The target is the bacterial HTH-type transcriptional regulator CymR.

Target sequence: MPRLSDKSLLAIAAVVDVALHARGMPVAAKALAARHELPPRHLEPVLQALVHAGVLKGVRGPRGGYELARERRRITVAEVVRVVEAESDEALDSFPPIVRDIVQPAVAEAERAFEAALDAVTVEDLCRSAAQNTLRKGLPEGIDFTI

Starting binder: DDDDDDDDDDDDDDDFIRLIFYLIQAAEEAQAIIKWIMKLAKNNGDGNGDDRKKYKKAYKKAKKAADNLIKALIDIIKERRRS

Here is the predicted structure of the unmutated complex.
């Protein structure tokens, strides 16, 4: 089912946060959790899944943390969702034939359409939107990627 | 001489109906989240009408597929209530 669970939303936020804040130094999980008021215990499995799938990479050491493993224009939202939804372990038990034969094909078709829509959006697209919203909120200038 | 224990097992029917309503709710939540993501991506495409059309087309396809799923699920519930 193409449900954007809390885990998927957290994964998207984490990847965008790393893309925005890992400038010359990795983003520490503690800093990421603090920025989003997230429990660290909910964040860590998501970060590990993203590292395992090659979306993020971990950097060891006292200045360690997370960076993007690929360019943000090449990472789609669908890819990020797929990573954490593939690790969702809701084994589909054997349901009645009407679920298997009628409901599941309809769900699969909807899933394909949702993934195609999310494939149209990249991490770069979300980063640009987040930067614009930050500037529109009247935050002090301090982001050097603008001129 | 007691009554037999052939109570109807409506538990399976209740679980099936709960699954159907859960899938309807999940499809509606997914549509809302995809719309939110497309709105965020569209804001970055100011001055580029092709990007806006691309995002709207993708959202429209996803919404139509979700609407079709919800309709199919409702039809299943209606058919079962007639039985």
């Amino acid at each position: 089912m193409p449900r954007l669970s809390d885990k998927s939303l957290l994964a998207i936020a984490a990847v965008v946060d790393v893309a925005l804040h890992a400038r010359g130094m990795p983003v520490a999980a503690k800093a990421l959790a603090a920025r989003h008021e997230l429990p660290p215990r909910h964040l860590e499995p998501v970060l590990q899944a993203l590292v395992h799938a090659g979306v993020l990479k971990g950097v060891r050491g006292p200045r360690g943390g997370y960076e993007l493993a690929r360019e943000r224009r090449r990472i789609t939202v669908a890819e990020v969702v797929r990573v954490v939804e593939a690790e969702s372990d809701e084994a589909l038990d054997s349901f009645p034939p009407i679920v298997r034969d009628i409901v599941q094909p309809a769900v699969a078709e909807a899933e394909r359409a949702f993934e195609a829509a999310l494939d149209a959006v990249t991490v770069e697209d979300l980063c640009r939107s987040a930067a614009q919203n930050t500037l529109r909120k009247g935050l002090p200038e301090g982001i050097d990627f603008t001129i | 001489d007691d009554d037999d224990d052939d109570d109807d097992d409506d538990d399976d029917d209740d679980d099936f109906i709960r699954l159907i309503f859960y899938l309807i709710q999940a499809a509606e939540e997914a549509q809302a989240i995809i719309k939110w993501i497309m709105k965020l991506a569209k804001n970055n495409g100011d001055g580029n009408g092709d990007d806006r059309k691309k995002y709207k087309k993708a959202y429209k396809k996803a919404k139509k597929a979700a609407d079709n799923l919800i309709k199919a699920l409702i039809d299943i519930i209606k058919e079962r209530r007639r039985s």

All structures and binding outcomes here are computer predictions rather than measurements.

## Trial 1

Q: Could p.Phe16His + p.Ala65Asp boost the binder's predicted affinity?

A: No, predicted binding falls sharply, and the starting design remains the incumbent. Its Phe16 rests against target Ile98 and Val99, and its Ala65 against target Ala110. The variant cannot be placed reliably, perhaps because polar side chains suit these nonpolar patches poorly.

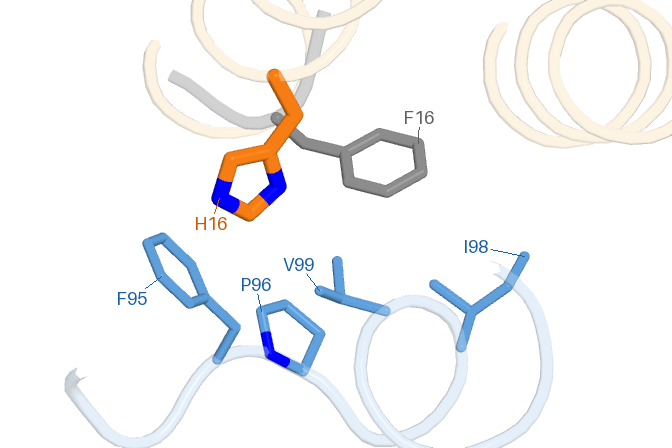
Binder p.Phe16His is overlaid on the earlier pose near target Ile98 and Val99, with the old side chain gray, the new one orange and target residues blue. Dashes in these pictures mark polar contacts in a single prediction; the text follows the consensus of the predictions, so the two can differ.

## Trial 2

Q: Is p.Leu23Val + p.Ala26Arg + p.Met38Phe favorable or unfavorable for modelled binding?

A: Strongly unfavorable, the prediction says. In the incumbent, Leu23 meets target Met1, Met38 meets target Ala117 and Val121, and Ala26 has no regular partner. No dependable arrangement emerges for the variant, and no single change can be blamed.

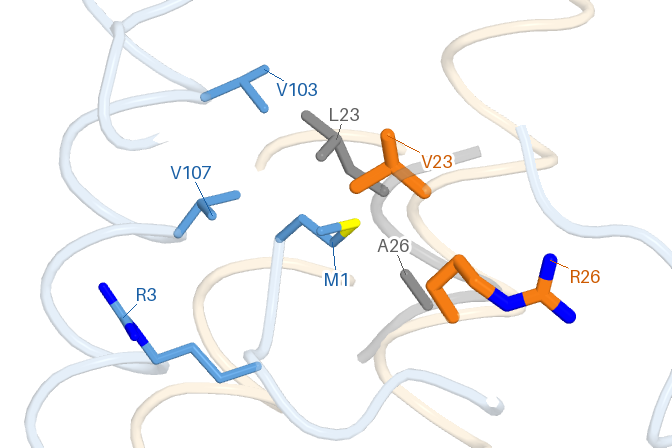
Binder p.Leu23Val + p.Ala26Arg is shown with target Met1, Arg3, Val103 and Val107.

## Trial 3

Q: What's the binding verdict on p.Ile37Leu + p.Asn44Tyr?

A: Unfavorable: weaker predicted binding. Binder Ile37 touches target Val121, while Asn44, in the binder's loop, hydrogen-bonds to the target backbone at Asp125 and Ser129. A bulky tyrosine may not reproduce those bonds, but the variant's position is too uncertain to tell.

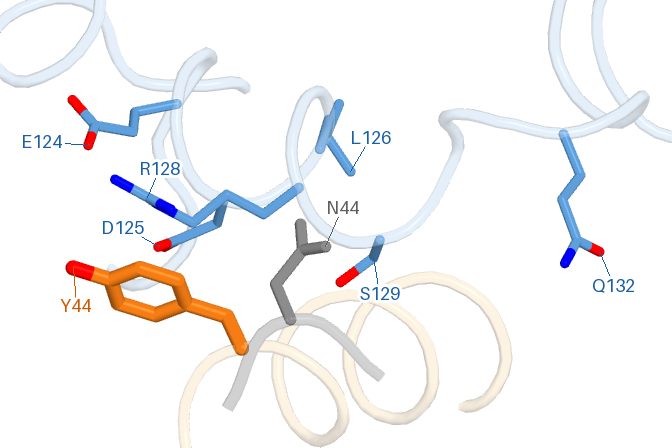
Binder p.Asn44Tyr is shown with target Asp125, Arg128 and Ser129.

## Trial 4

Q: Could p.Leu40Tyr + p.Lys61Trp + p.Ala62Ile strengthen computed binding?

A: No, binding is expected to be much weaker. Binder Leu40 lies against target Leu126 and Ser129, binder Ala62 against target Phe114, and binder Lys61 grazes target Ala113. Three bulkier side chains may crowd the interface, though no trustworthy structure shows this.

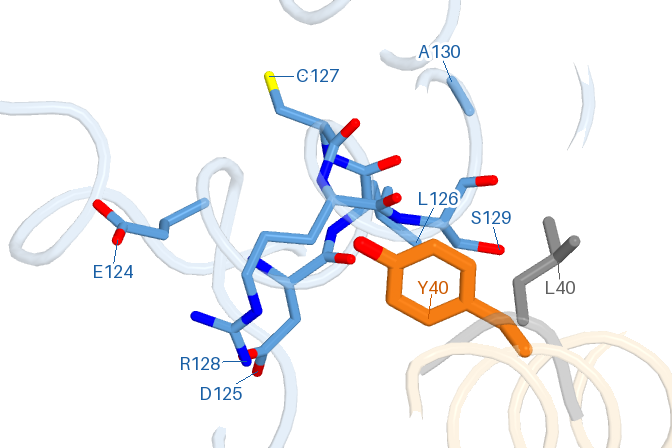
Binder p.Leu40Tyr is overlaid on the earlier pose near target Leu126 and Ser129.

## Trial 5

Q: Does p.Ile33Phe help or hurt predicted binding?

A: It is predicted to help, and this design becomes the incumbent. In the binder's first helix, Ile33 touches target Leu4 and Leu9, whereas phenylalanine reaches target Leu4, Ile12, Val81 and Leu118. The larger ring probably fills this hydrophobic pocket more completely. Binder Ile34 also gains contact with target Ala117.

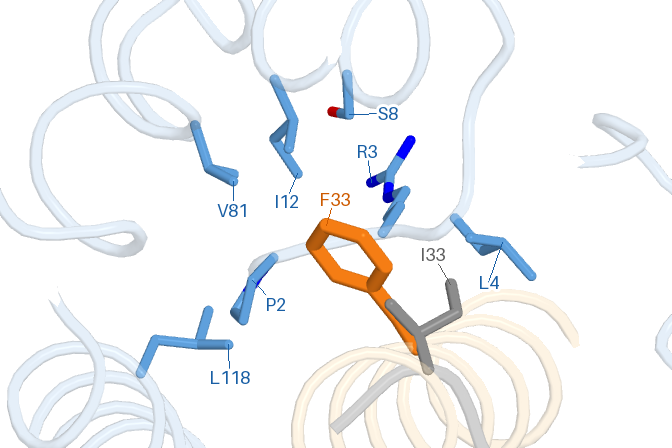
Binder p.Ile33Phe is shown with target Leu4, Ile12, Val81 and Leu118.

## Trial 6

Q: What's the verdict on p.Glu29Asp + p.Asn43Ala?

A: Unfavorable: computed binding weakens. Binder Glu29 brushes target Arg3 and Leu4, but aspartate reaches only Arg3. Binder Asn43 skims target Ser129 and Gln132, while alanine holds no lasting contact. Both side chains shorten, so reach may matter even where contact is light.

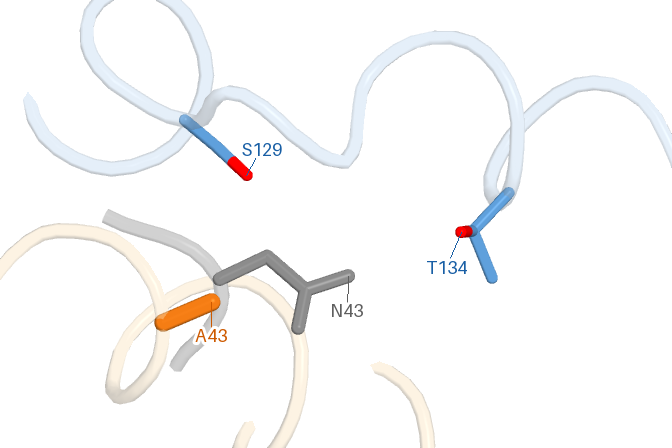
Binder p.Asn43Ala is shown with target Ser129 and Thr134.

## Trial 7

Q: Could p.Leu19Phe + p.Ala41Asn raise the expected affinity?

A: No, it is predicted to drop steeply. The incumbent sets Leu19 against target Phe95 and Val99, and Ala41 against target Val121. The variant finds no convincing placement. A larger, polar asparagine may fit badly beside that valine, although its effect is not isolated.

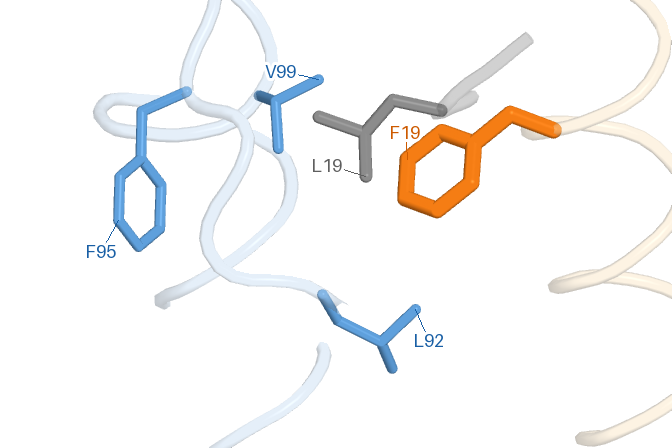
Binder p.Leu19Phe is shown with target Leu92, Phe95 and Val99.

## Trial 8

Q: Is p.Leu23Val + p.Asn44Ser favorable or unfavorable?

A: Very unfavorable for predicted binding. In the incumbent, Leu23 now meets target Val107, and Asn44 meets target Arg128 and Ser129. The variant's contacts cannot be established. Each position also figures in an earlier setback, suggesting sensitivity, but neither is changed alone.

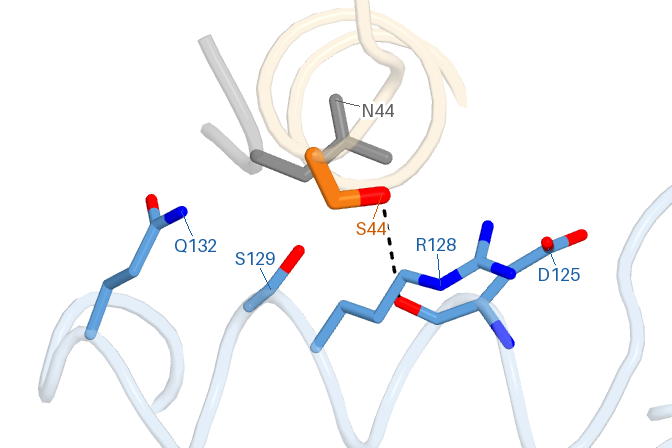
Binder p.Asn44Ser is shown with target Asp125, Arg128 and Ser129.

## Trial 9

Q: What's the binding verdict on p.Ala72Leu?

A: Indifferent: no real difference is predicted, so the incumbent stays. Ala72, in the binder's second helix, has no stable partner, whereas leucine reaches target Ile102. Binder Trp36 gains a hydrogen bond to the backbone of target Gly138, but binder Ala26 and Leu69 lose target Met1 and Ala110, respectively. Gains and losses may cancel.

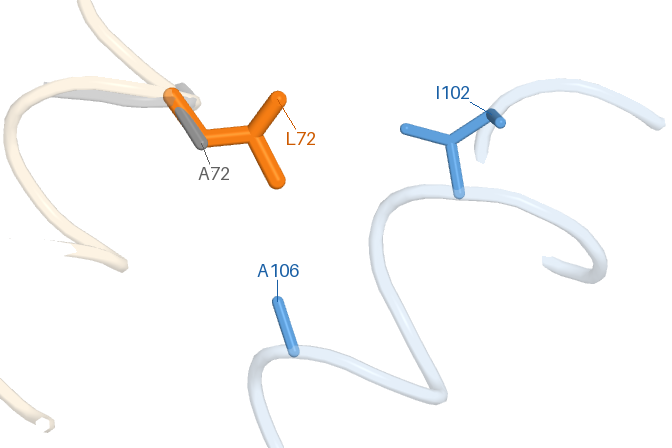
Binder p.Ala72Leu is shown with target Ile102 and Ala106.

## Trial 10

Q: Could p.Phe16Tyr + p.Leu19Tyr boost modelled binding?

A: Yes, modelled binding improves, and both changes join the incumbent. Binder position 16 shifts from target Ile98 and Val99 to Phe95, Pro96 and Val99. Binder position 19 keeps target Phe95 and Val99 and adds Glu90 and Leu92. Tyrosine plausibly suits this patch because its ring covers nonpolar surface while its hydroxyl tolerates water.

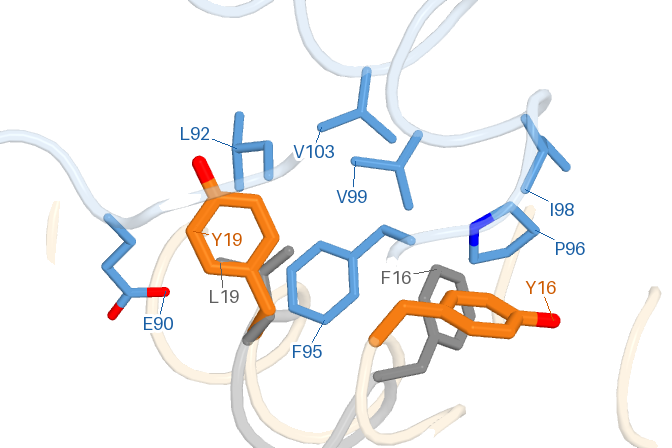
Binder p.Phe16Tyr + p.Leu19Tyr is shown with target Glu90, Leu92, Phe95, Pro96 and Val99.

## Trial 11

Q: Is p.Gln25Glu + p.Trp36Arg + p.Lys39Ser favorable or unfavorable?

A: Strongly favorable for predicted binding, and all three are carried forward. Binder Glu25 lightly touches target Arg3, where glutamine has no steady contact, so charge attraction may help. Binder Arg36 keeps target Leu9 but gives up tryptophan's contacts with target Leu4 and Leu135, and binder position 39 stays unengaged. Elsewhere, binder Tyr22 gains a hydrogen bond to the target's Met1 backbone, and binder Ala30 meets target Leu4. These shifts do not fully explain so large a gain.

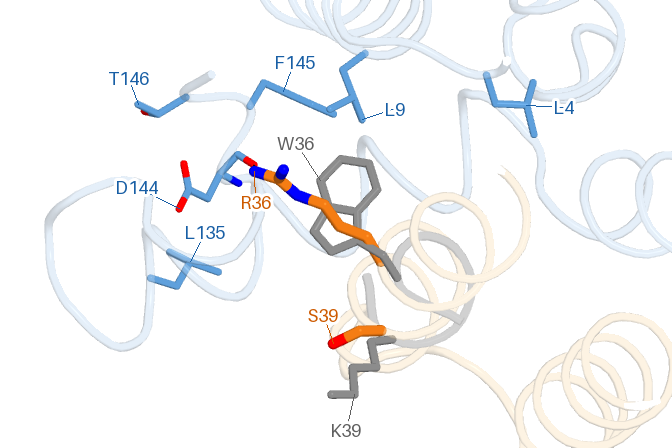
Binder p.Trp36Arg + p.Lys39Ser is shown with target Leu4, Leu9, Leu135 and Phe145.

## Trial 12

Q: What's the verdict on p.Asp15Arg + p.Ile34Val + p.Arg36Leu?

A: Unfavorable: much weaker computed binding. Binder position 15 leaves target Phe95, binder position 36 loosens its contact with target Leu9, and binder Val34 keeps isoleucine's partners. The salt bridge between binder Glu29 and target Arg3 disappears, and binder Tyr22 moves its hydrogen bond from target Met1 to Arg3. Disturbance at the target's N-terminus may therefore contribute.

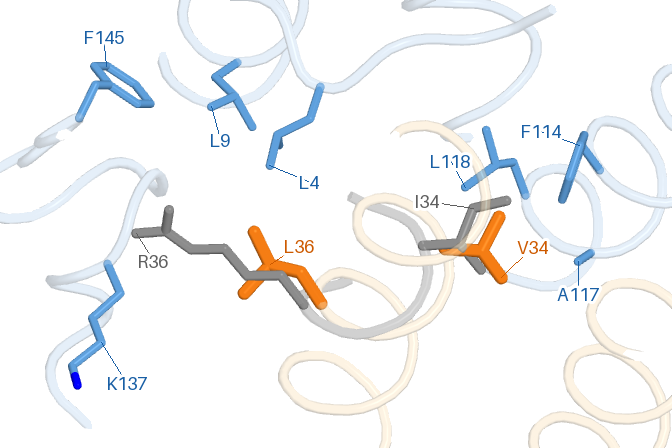
Binder p.Ile34Val + p.Arg36Leu is shown with target Leu4, Leu9, Phe114 and Leu118.

## Trial 13

Q: Could p.Ile34Leu + p.Lys61Asp improve predicted affinity?

A: No, predicted affinity declines. Binder position 34 still meets target Phe114, Ala117 and Leu118, and binder position 61 still grazes target Ala113. However, binder Ala26, Ala30 and Ala66 lose target Met1, Leu4 and Phe114, respectively, despite gains elsewhere. Different branching may reseat the binder, or aspartate may unsettle its second helix.

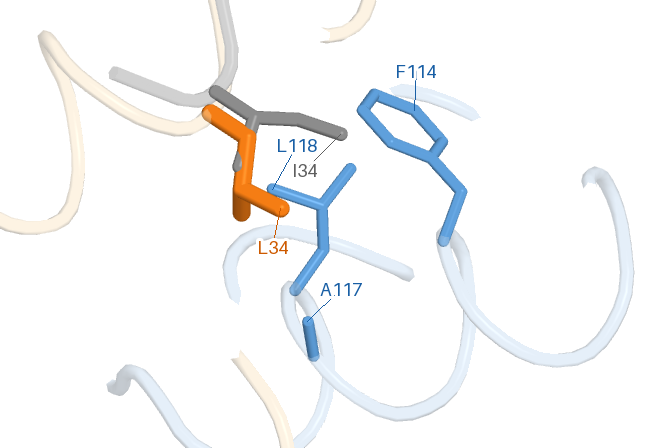
Binder p.Ile34Leu is shown with target Phe114, Ala117 and Leu118.

## Trial 14

Q: Does p.Asp15Arg + p.Tyr22Asp + p.Ala26Ile help or hurt?

A: Neither; the prediction looks neutral, and the incumbent stands. Binder Asp22 loses tyrosine's contacts with target Met1 and Arg3, while binder Ile26 touches both, where alanine reaches only Met1. One change may offset the other. Binder Arg15 retains target Phe95 here, so it need not lose that contact as it does in trial 12.

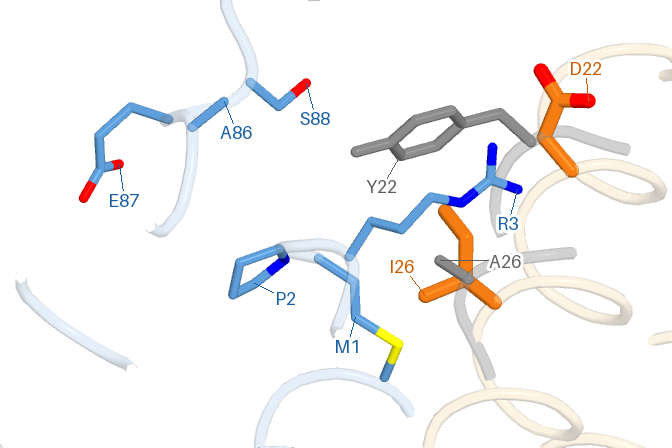
Binder p.Tyr22Asp + p.Ala26Ile is shown with target Met1, Pro2 and Arg3.

## Trial 15

Q: What's the binding verdict on p.Tyr16Phe + p.Ala65Ser?

A: Unfavorable: binding is expected to weaken. Both positions keep their partners, while binder Ile34 loses target Ala117 and binder Ala62 gains target Ala113, so the contacts explain little. Removing tyrosine's hydroxyl could be costly, as could placing a polar group beside target Ala110, as in trial 1.

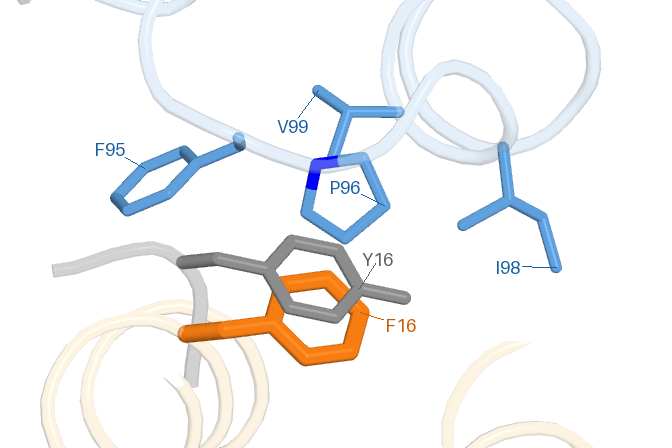
Binder p.Tyr16Phe is shown with target Phe95, Pro96, Ile98 and Val99.

## Trial 16

Q: Could p.Leu40Gly strengthen predicted binding?

A: No, predicted binding is far weaker. Binder position 40 keeps its backbone hydrogen bond to target Ser129 but loses target Phe145. Binder Ala30, Phe33 and Ala66 also lose target Leu4, Ser8 and Phe114, respectively. Glycine probably removes useful hydrophobic bulk and may loosen the helix.

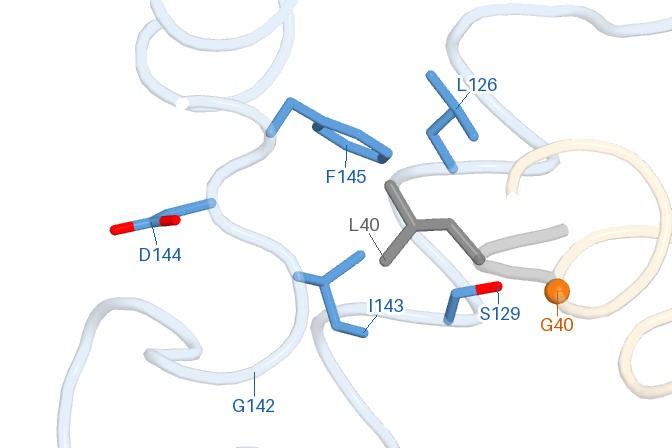
Binder p.Leu40Gly is shown with target Leu126, Ser129 and Phe145.

## What CymR wants from a binder

The best design comes from trial 11 and is predicted to bind far better than the start. It carries p.Phe16Tyr + p.Leu19Tyr + p.Gln25Glu + p.Ile33Phe + p.Trp36Arg + p.Lys39Ser.

Final binder: DDDDDDDDDDDDDDDYIRYIFYLIEAAEEAQAFIKRIMSLAKNNGDGNGDDRKKYKKAYKKAKKAADNLIKALIDIIKERRRS

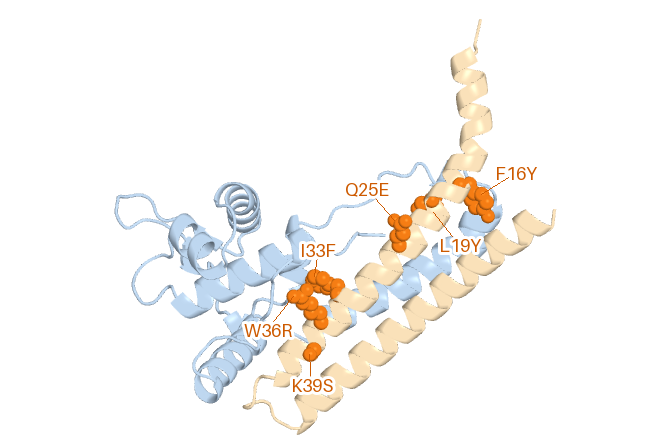
The final complex shows the target in pale blue and the binder in pale orange, with side chains that differ from the start as orange spheres.

The predictions favor a largely hydrophobic face spanning two binder helices. The clearest evidence, from single changes, supports an aromatic ring at binder position 33, in the pocket of target Leu4, Ile12, Val81 and Leu118, and leucine at binder position 40, against target Phe145.

Grouped changes give more tentative support to binder Tyr16 and Tyr19 around target Phe95 and Val99, and to binder Glu25, Arg36 and Ser39 together. They also favor keeping the binder's Leu23, Ile34 and Asn44, its Glu29 within reach of target Arg3, and its small alanines at 41, 62 and 65, facing target Val121, Phe114 and Ala110.

On the binder, the predictions discourage glycine at 40 and, less certainly, bulkier or polar replacements for those alanines. An added contact, as with Leu72, does not by itself ensure better predicted binding.